# Design review of a minibinder against a Rhodococcus PucR family regulator

The starting design was a 67-residue helical minibinder that lay across a mostly helical surface of its target, a PucR family transcriptional regulator from Rhodococcus.

Target sequence: MDHSRNALGALRKSLLDSVAPAVDPADPLASEQLPLVADYLEFLRTRIYRIHERSRFELGEYLRMAEGVLTRVPTRSIPAIVDLTKHIDASRSARESASTGTTELIELGATLAAAVSTVVQDESLPDEVRLAVSTWVSAASRDLLAFERSWYAPFGFEAAPEKLRSIDEFL

Starting binder: MSFREVQEEFDRKVEELLRLAGEKDETARELAEELKGYRPRRFEANAEILRSSGIAAVLDLLLDAFR

Folding the sequences together gives this model.
């Protein structure tokens, strides 16, 4: 039986109820850092059972990005395109299996991102192809970035966190 | 890297993306403008998260796309 979510909630409660009152309010470092630790515990509590869903979402988004890059580059013999195609195929196969683990899904997503980066930086691409690919990469990045900002929202990184979409809209 | 160095590098990359893509691609410009307000608070765990995050990864990819 897994107790991680409940344990993180209990740690946060203990920190705020028992430890925080004992902190010298005149200590500006401790006063600043203690709420940040509490926020980190809440981040973990709310995200710890969703890490696998995140890994599948991010791989799906990088796969969609990579597939769009592939369709926009007509020359298929470029080594960067051969490599991208290989990683697209591996990612499609891994996504079809419900048993693919979280670590592998994360590594596949990172590998696709690196392969896309290699294509967009390939100096043999004509300028108009490069612009079409780069424009697609920015368009395909919208949901990735929106998700990542929402994923980290409990840390308070956002000026207007109330405007963020819920992670449930993506997962 | 220290927290300050991580934040300064992130901010530099956002400004660089604005310069590289601001006239070429409206979407990249909009994304960079959104990231100008992204302000991790000073806490050592946050430096590691920002440096290794999917946000930093997307920013790096966008920079590569418009370099």
């Amino acid at each position: 039986m897994d107790h991680s979510r409940n344990a993180l909630g209990a740690l946060r409660k203990s920190l705020l109820d028992s430890v925080a009152p004992a902190v010298d309010p005149a200590d500006p470092l401790a006063s600043e850092q203690l709420p940040l630790v509490a926020d980190y515990l809440e981040f973990l509590r709310t995200r710890i059972y969703r890490i696998h869903e995140r890994s599948r979402f991010e791989l799906g988004e990088y796969l969609r990005m990579a597939e769009g890059v592939l369709t926009r580059v007509p020359t298929r013999s470029i080594p960067a395109i051969v490599d991208l195609t290989k990683h697209i195929d591996a990612s499609r196969s891994a996504r079809e299996s419900a048993s693919t683990g979280t670590t592998e899904l994360i590594e596949l997503g990172a590998t696709l991102a690196a392969a896309v980066s290699t294509v967009v930086q390939d100096e043999s691409l004509p300028d108009e192809v490069r612009l079409a690919v780069s424009t697609w990469v920015s368009a395909a990045s919208r949901d990735l970035l929106a998700f990542e900002r929402s994923w980290y929202a409990p840390f308070g990184f956002e000026a207007a966190p109330e405007k963020l979409r819920s992670i449930d809209e993506f997962l | 890297m220290s927290f300050r160095e991580v934040q300064e590098e992130f901010d530099r990359k956002v400004e660089e993306l604005l310069r590289l893509a601001g006239e070429k691609d409206e979407t990249a410009r909009e994304l960079a403008e959104e990231l100008k307000g992204y302000r991790p608070r000073r806490f050592e765990a946050n430096a590691e998260i920002l440096r290794s995050s999917g946000i930093a990864a997307v920013l790096d990819l966008l920079l590569d796309a418009f370099r």

The binder's second helix rested Leu31 and Leu35 on target Leu145, while its Glu30 and Glu34 formed salt bridges with target Arg142 and Arg149. The following loop and third helix met target Leu36 and the aromatic patch of Tyr152, Phe155 and Phe157. The fourth helix ran from target Tyr152 toward Met65, Val120 and Val137.

All structures and outcomes here are model-based predictions, untested by experiment.

## 1. p.Phe43Ser

The p.Phe43Ser mutant was predicted to bind the target better than the starting design. In the binder's loop, phenylalanine had leaned on target Gln33, Leu36 and Val37, whereas serine hydrogen-bonded to Gln33. A small polar residue may have suited this edge of the interface better than a bulky ring. The mutant became the running best.

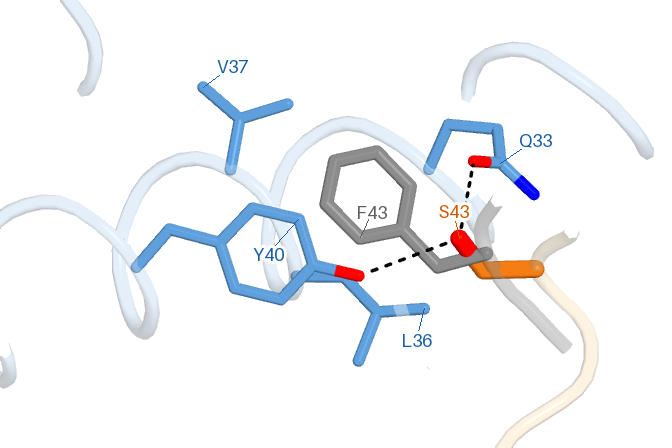
The p.Phe43Ser replacement, with the old side chain gray, the new one orange, and target Gln33, Leu36, Val37 and Tyr40 blue. Each close-up shows one of several predicted models, with close polar atoms joined by dashes; only those that persist from model to model count as bonds in the text.

## 2. p.Arg42Phe/Gly54Pro/Leu62Ala/Ala65Val

Relative to the running best, p.Arg42Phe/Gly54Pro/Leu62Ala/Ala65Val was expected to be highly detrimental to binding. Binder Ala62 no longer reached target Ser138, and Val65 lost the backbone hydrogen bond to target Ser134. Binder Phe42 stayed marginal, while Pro54 gained contact with target Arg54 and Glu148. A poorer fit of the fourth helix may have outweighed that gain.

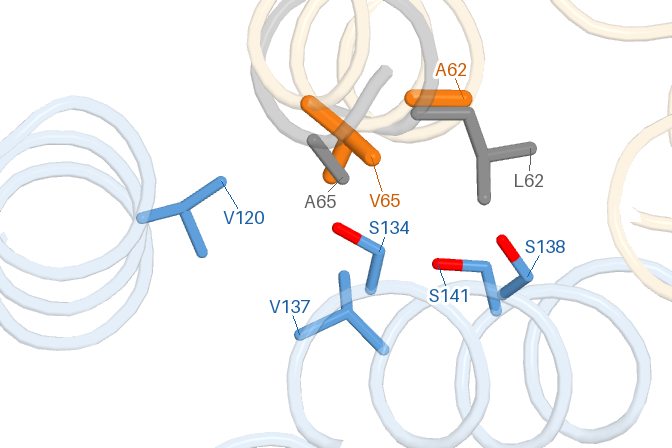
The p.Leu62Ala/Ala65Val replacements beside target Val120, Ser134, Val137 and Ser138.

## 3. p.Arg41Lys/Asn46Ser/Ile49Val/Ile55Val

The complex with p.Arg41Lys/Asn46Ser/Ile49Val/Ile55Val was modelled as tighter than the running best. Binder Val49 kept the aromatic patch, and Val55 kept target Leu145, Glu148 and Arg149 while releasing Tyr152. Binder Lys41 and Ser46 gave up hydrogen bonds to the target backbone at Gly156 and Phe155. Smaller side chains may have seated more easily, but the contacts did not explain the gain. All four replacements were carried forward with Ser43.

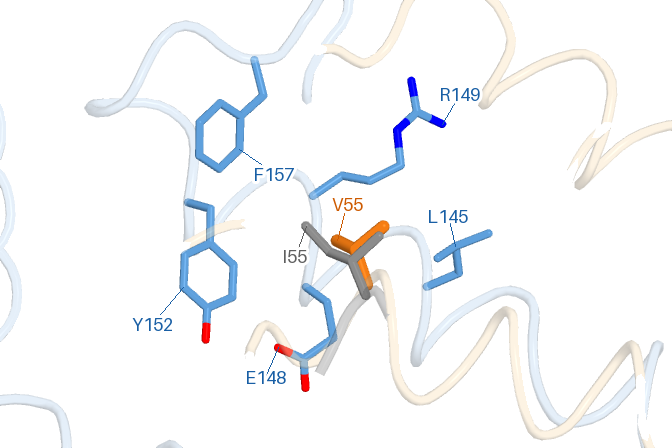
The p.Ile55Val replacement among target Leu145, Glu148, Arg149 and Tyr152.

## 4. p.Pro40Ser

For p.Pro40Ser, the computed verdict was roughly neutral for binding. Proline and serine alike only grazed target Phe157, suggesting that this loop side chain contributed little. A backbone hydrogen bond appeared from binder Gly54 to target Tyr152, but the running best was retained.

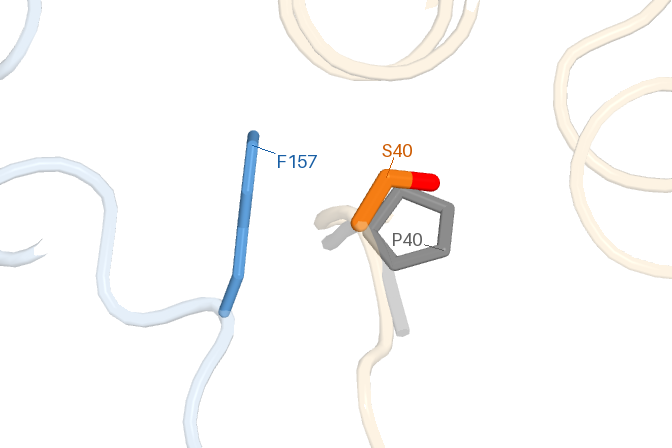
The p.Pro40Ser replacement near target Phe157.

## 5. p.Lys24Arg/Ser46Tyr/Ser53Asn/Leu62Ile

The p.Lys24Arg/Ser46Tyr/Ser53Asn/Leu62Ile mutant was predicted to bind worse than the running best. Binder Tyr46 reached from the third helix to target Leu36, Tyr40, Phe155 and Phe157, adding hydrogen bonds to the target backbone. Binder Ile62 moved from target Ser138 to Ser141, while Arg24 and Asn53 behaved like their predecessors. Losses elsewhere, including binder Leu50 against target Phe157 and binder Leu61 against target Val137, may have offset the new contacts.

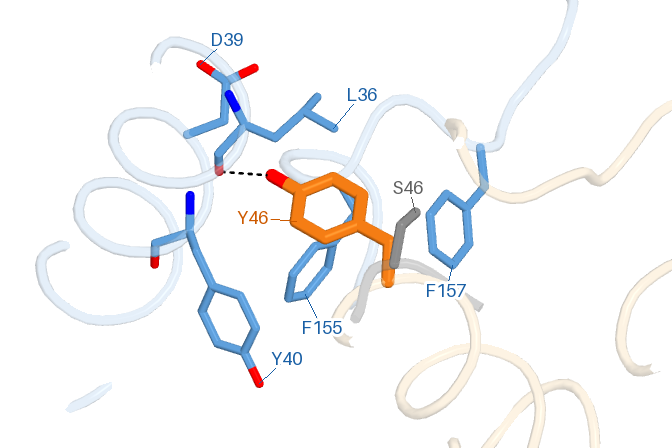
The p.Ser46Tyr replacement with target Leu36, Tyr40, Phe155 and Phe157.

## 6. p.Val49Ile

The reversion p.Val49Ile was expected to be about neutral for binding. Isoleucine kept target Tyr152, Phe155 and Phe157 and also reached Tyr40. The aromatic patch apparently accepted either branched hydrophobic residue, so this position alone was unlikely to explain the gain in mutant 3. Valine stayed.

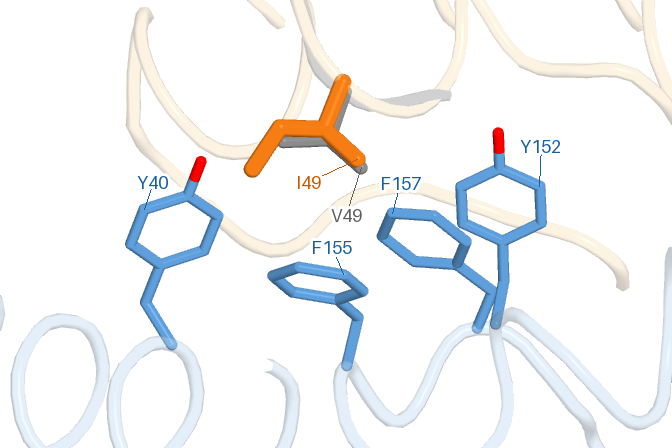
The p.Val49Ile replacement facing target Tyr40, Tyr152, Phe155 and Phe157.

## 7. p.Leu31Val/Glu34Arg/Leu35Asn/Leu61Ile

The complex with p.Leu31Val/Glu34Arg/Leu35Asn/Leu61Ile was modelled as far weaker than the running best. On the binder's second helix, Val31 lost target Arg142, Asn35 lost target Leu145, and Arg34 exchanged the salt bridge to target Arg149 for a backbone hydrogen bond. Binder Ile61 traded target Ser117 and Val137 for Ala113, and binder Arg39 lost its backbone pairing with target Phe157. Thinner hydrophobic coverage was a plausible cause, though no single replacement could be blamed.

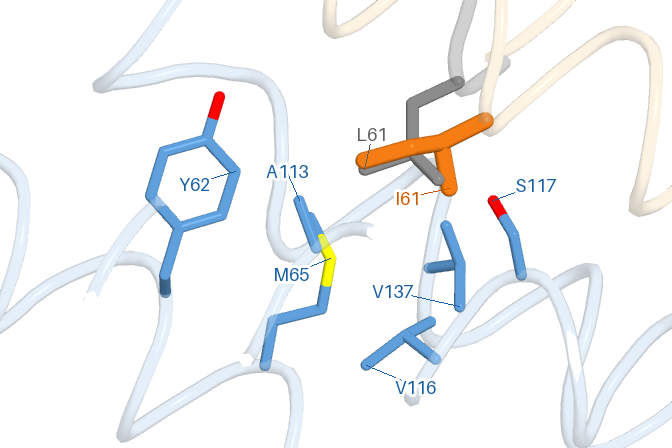
The p.Leu61Ile replacement among target Met65, Ala113, Ser117 and Val137.

## 8. p.Ala28Arg/Glu30Lys/Leu31Gln/Val55Ile

For p.Ala28Arg/Glu30Lys/Leu31Gln/Val55Ile, the computed verdict was strongly destabilizing for binding. The charge reversal at binder position 30 removed the salt bridge to target Arg142, and binder Gln31 and Ile55 both left target Leu145. New hydrogen bonds, from binder Arg28 to target Ser134 and from binder Gln31 to target Ser138 and Ser141, seemed a poor substitute for charge pairing and nonpolar burial.

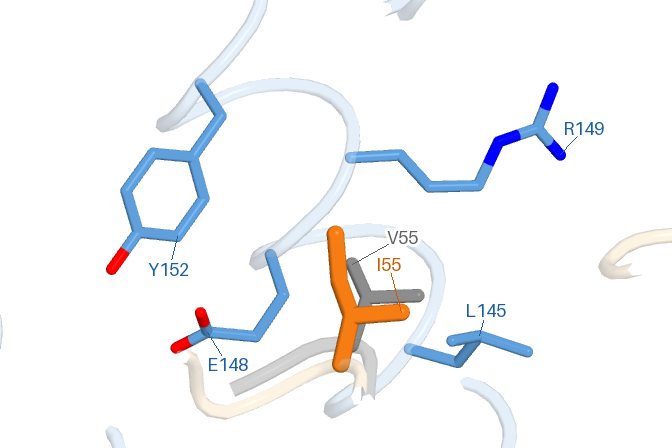
The p.Val55Ile replacement beside target Leu145, Glu148, Arg149 and Tyr152.

## 9. p.Phe66Leu

The p.Phe66Leu mutant was predicted to bind about as well as the running best and was not kept. Near the binder's C terminus, phenylalanine had covered target Ser134 and Ser138, whereas leucine only brushed Ser138. An aromatic ring probably gained little from lying on small polar residues.

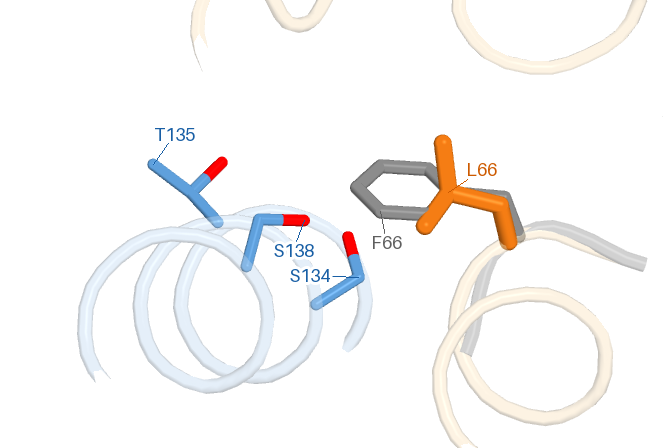
The p.Phe66Leu replacement near target Ser134, Thr135 and Ser138.

## 10. p.Leu50Glu/Val58Thr/Asp64Asn/Ala65Met

Relative to the running best, p.Leu50Glu/Val58Thr/Asp64Asn/Ala65Met was expected to harm binding greatly. Binder Glu50 placed a charge against target Phe157, Thr58 lost target Leu144, and Asn64 swapped the hydrogen bond to target Ser117 for a backbone one to Gln121. Binder Met65 kept alanine's neighbours but lost the backbone bond to target Ser134. Polar groups on nonpolar surface and crowding at the helix end may both have contributed.

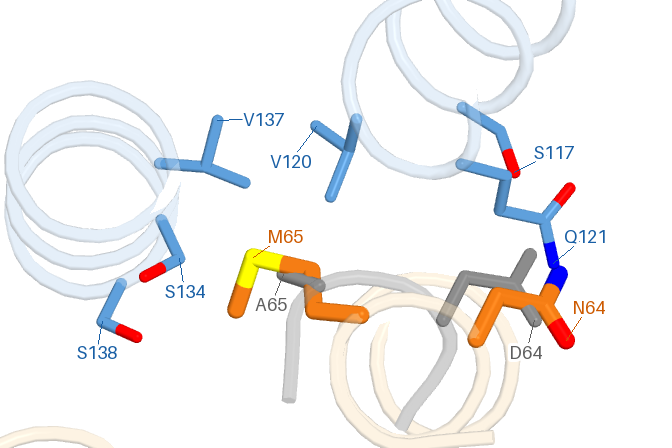
The p.Asp64Asn/Ala65Met replacements with target Ser117, Val120, Gln121 and Ser134.

## 11. p.Glu34Arg

The complex with p.Glu34Arg was modelled as about as tight as the running best, which was retained. The salt bridge to target Arg149 gave way to neighbouring positive charges, with no evident penalty. Solvent may have screened this pair, and the result suggested that this replacement alone had not caused the drop in mutant 7.

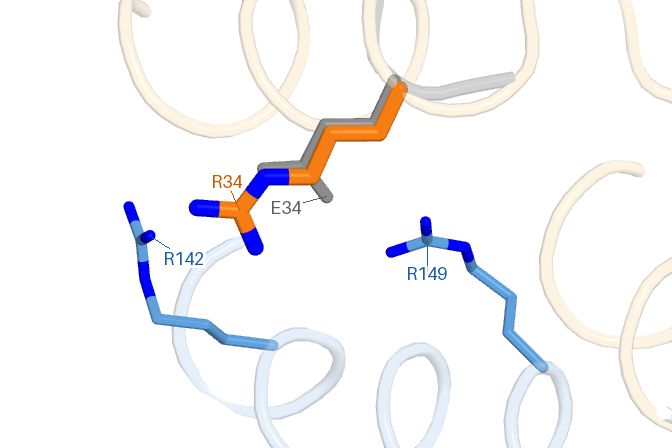
The p.Glu34Arg replacement beside target Arg142 and Arg149.

## 12. p.Leu35Arg/Leu61Tyr/Asp64Leu/Phe66His

For p.Leu35Arg/Leu61Tyr/Asp64Leu/Phe66His, the computed verdict was a large loss of binding. The binder could not be placed reliably, so its new contacts were unknown. Previously, binder Leu35 had covered target Leu145, Leu61 had nestled between target Met65 and Val137, Asp64 had bonded to target Ser117, and Phe66 had lain on target Ser134 and Ser138. Disturbing both helices at once may have left too little to anchor the complex.

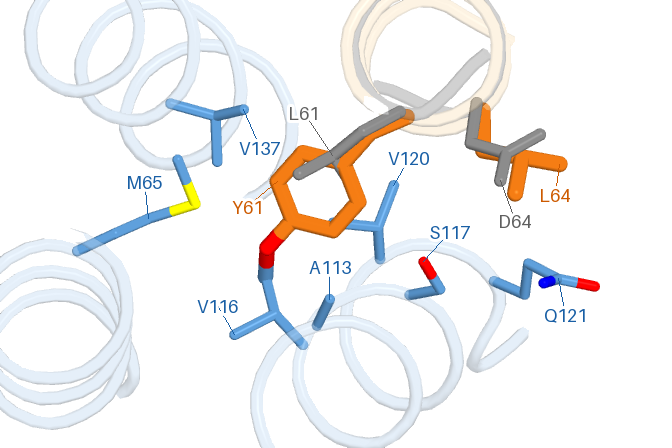
The p.Leu61Tyr/Asp64Leu replacements with target Met65, Ser117, Gln121 and Val137.

## 13. p.Ser53Val/Val55Arg/Asp64Gly/Phe66Asn

The p.Ser53Val/Val55Arg/Asp64Gly/Phe66Asn mutant was predicted to bind far worse than the running best. Binder Val53, Arg55 and Gly64 only skimmed former target partners such as Tyr152, Leu145 and Ser117, and binder Asn66 made no lasting contact. The binder shifted, and its Thr27 lost a hydrogen bond to target Arg142. A long charged residue in valine's place and a helix-weakening glycine could each have unseated the fourth helix.

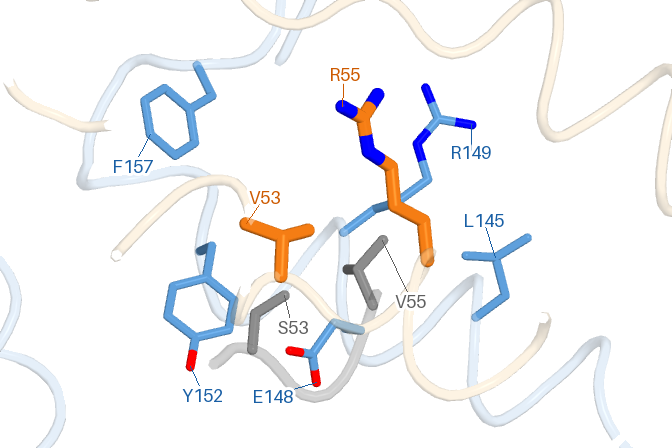
The p.Ser53Val/Val55Arg replacements near target Leu145, Glu148, Tyr152 and Phe157.

## 14. p.Ser46Trp

Relative to the running best, p.Ser46Trp was expected to be detrimental to binding. Serine had hardly reached target Phe157, while tryptophan spread over target Leu36, Asp39, Tyr40, Phe155 and Phe157. The added contacts did not explain the decline. Together with the tyrosine in mutant 5, it suggested that a large ring here carried a cost, perhaps through strain or burial of polar groups.

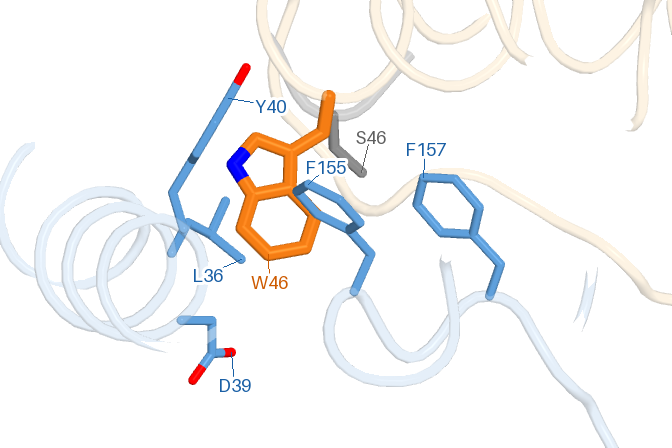
The p.Ser46Trp replacement among target Leu36, Asp39, Tyr40, Phe155 and Phe157.

## 15. p.Glu34Gln/Gly54Leu/Val55Ile/Leu61Phe

The complex with p.Glu34Gln/Gly54Leu/Val55Ile/Leu61Phe was modelled as less tight than the running best. Binder Gln34 hydrogen-bonded to target Arg149 in place of the salt bridge, and Leu54 met target Glu148. Binder Ile55 again left target Leu145, while Phe61 gained target Ala113 and Val116 but lost Ser117. Extra bulk may have altered how the fourth helix sat.

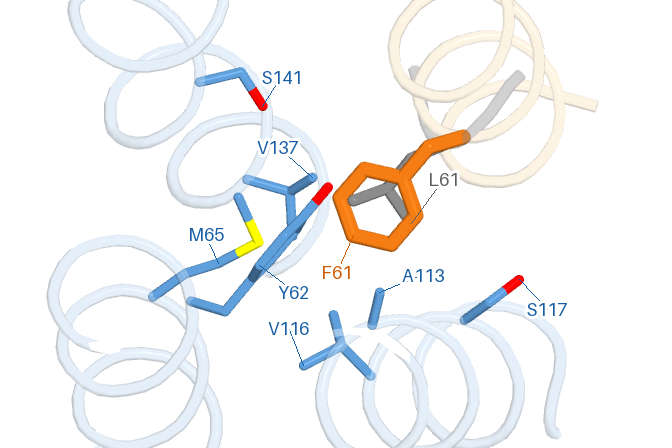
The p.Leu61Phe replacement among target Met65, Ala113, Val116 and Val137.

## 16. p.Ala28Met/Glu34Lys/Leu50Gln/Val55Leu

For p.Ala28Met/Glu34Lys/Leu50Gln/Val55Leu, the computed verdict was a much less stable complex. Binder Leu55 and the unchanged Leu35 both lost target Leu145, and Gln50 set a polar amide against target Phe157. Binder Met28 gained target Ser138, while Lys34 sat near the like-charged target Arg149. Since arginine had been tolerated at position 34, poorer hydrophobic packing seemed the likelier cause.

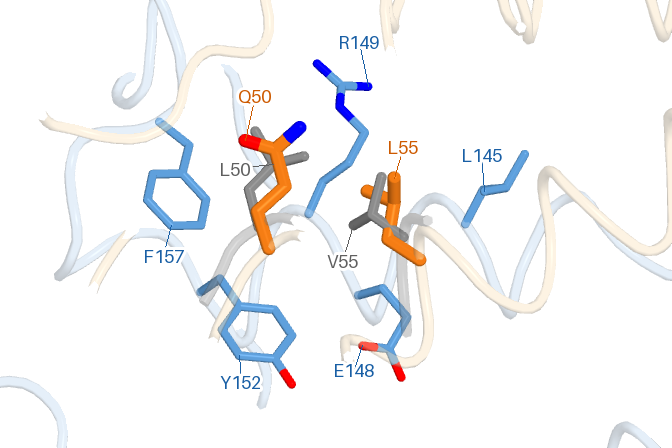
The p.Leu50Gln/Val55Leu replacements beside target Leu145, Glu148, Arg149 and Phe157.

## 17. p.Glu34Lys/Asp64Trp/Ala65Tyr/Phe66Asp

The p.Glu34Lys/Asp64Trp/Ala65Tyr/Phe66Asp mutant was predicted to bind much worse than the running best. Binder Trp64 lost target Ser117, Tyr65 lost target Val137 and the backbone bond to Ser134, and binder Asp66 found no stable partner. Binder Lys34 again faced target Arg149. Binder Val55 and Val58 also released target Leu145 and Leu144, respectively, suggesting that bulk at the helix end had disturbed packing along its length.

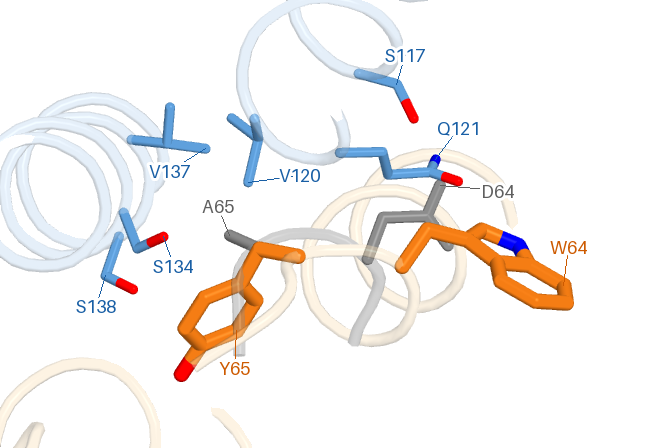
The p.Asp64Trp/Ala65Tyr replacements with target Ser117, Val120, Gln121, Ser134 and Val137.

## The final design and what the target favored

The best design overall was mutant 3, which carried p.Arg41Lys/Phe43Ser/Asn46Ser/Ile49Val/Ile55Val relative to the start. It was predicted to bind far better than the starting design, with a confidently modelled interface.

Final binder: MSFREVQEEFDRKVEELLRLAGEKDETARELAEELKGYRPKRSEASAEVLRSSGVAAVLDLLLDAFR

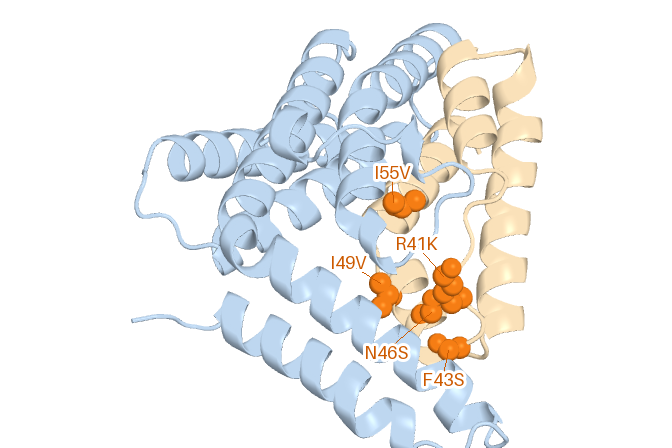
The final complex, with the target pale blue, the binder pale orange, and side chains that differ from the start as orange spheres.

The predictions favored moderately sized aliphatic side chains through the centre of the interface. Binder Leu31, Leu35, Val55 and Val58 surrounded target Leu145. Binder Leu50 and either valine or isoleucine at 49 covered the aromatic patch, while binder Leu61 and the small Ala65 fitted the surface formed by target Met65, Val120 and Val137. Polar support came from binder Asp25 with target Thr135 and Ser138, binder Thr27 and Glu30 with target Arg142, binder Asp64 with target Ser117, and the backbones of binder Arg39 and target Phe157. Most of these preferences were inferred from contacts and combined replacements.

Single replacements gave firmer guidance: the predictions favored serine over the aromatic residues tried at binder positions 43 and 46, and tolerated the changes tried at 34, 40, 49 and 66. They disfavored combinations that put polar or charged residues on the hydrophobic face, or added bulk at binder positions 55, 61, 64 and 65. Added contact alone was a poor guide to predicted binding.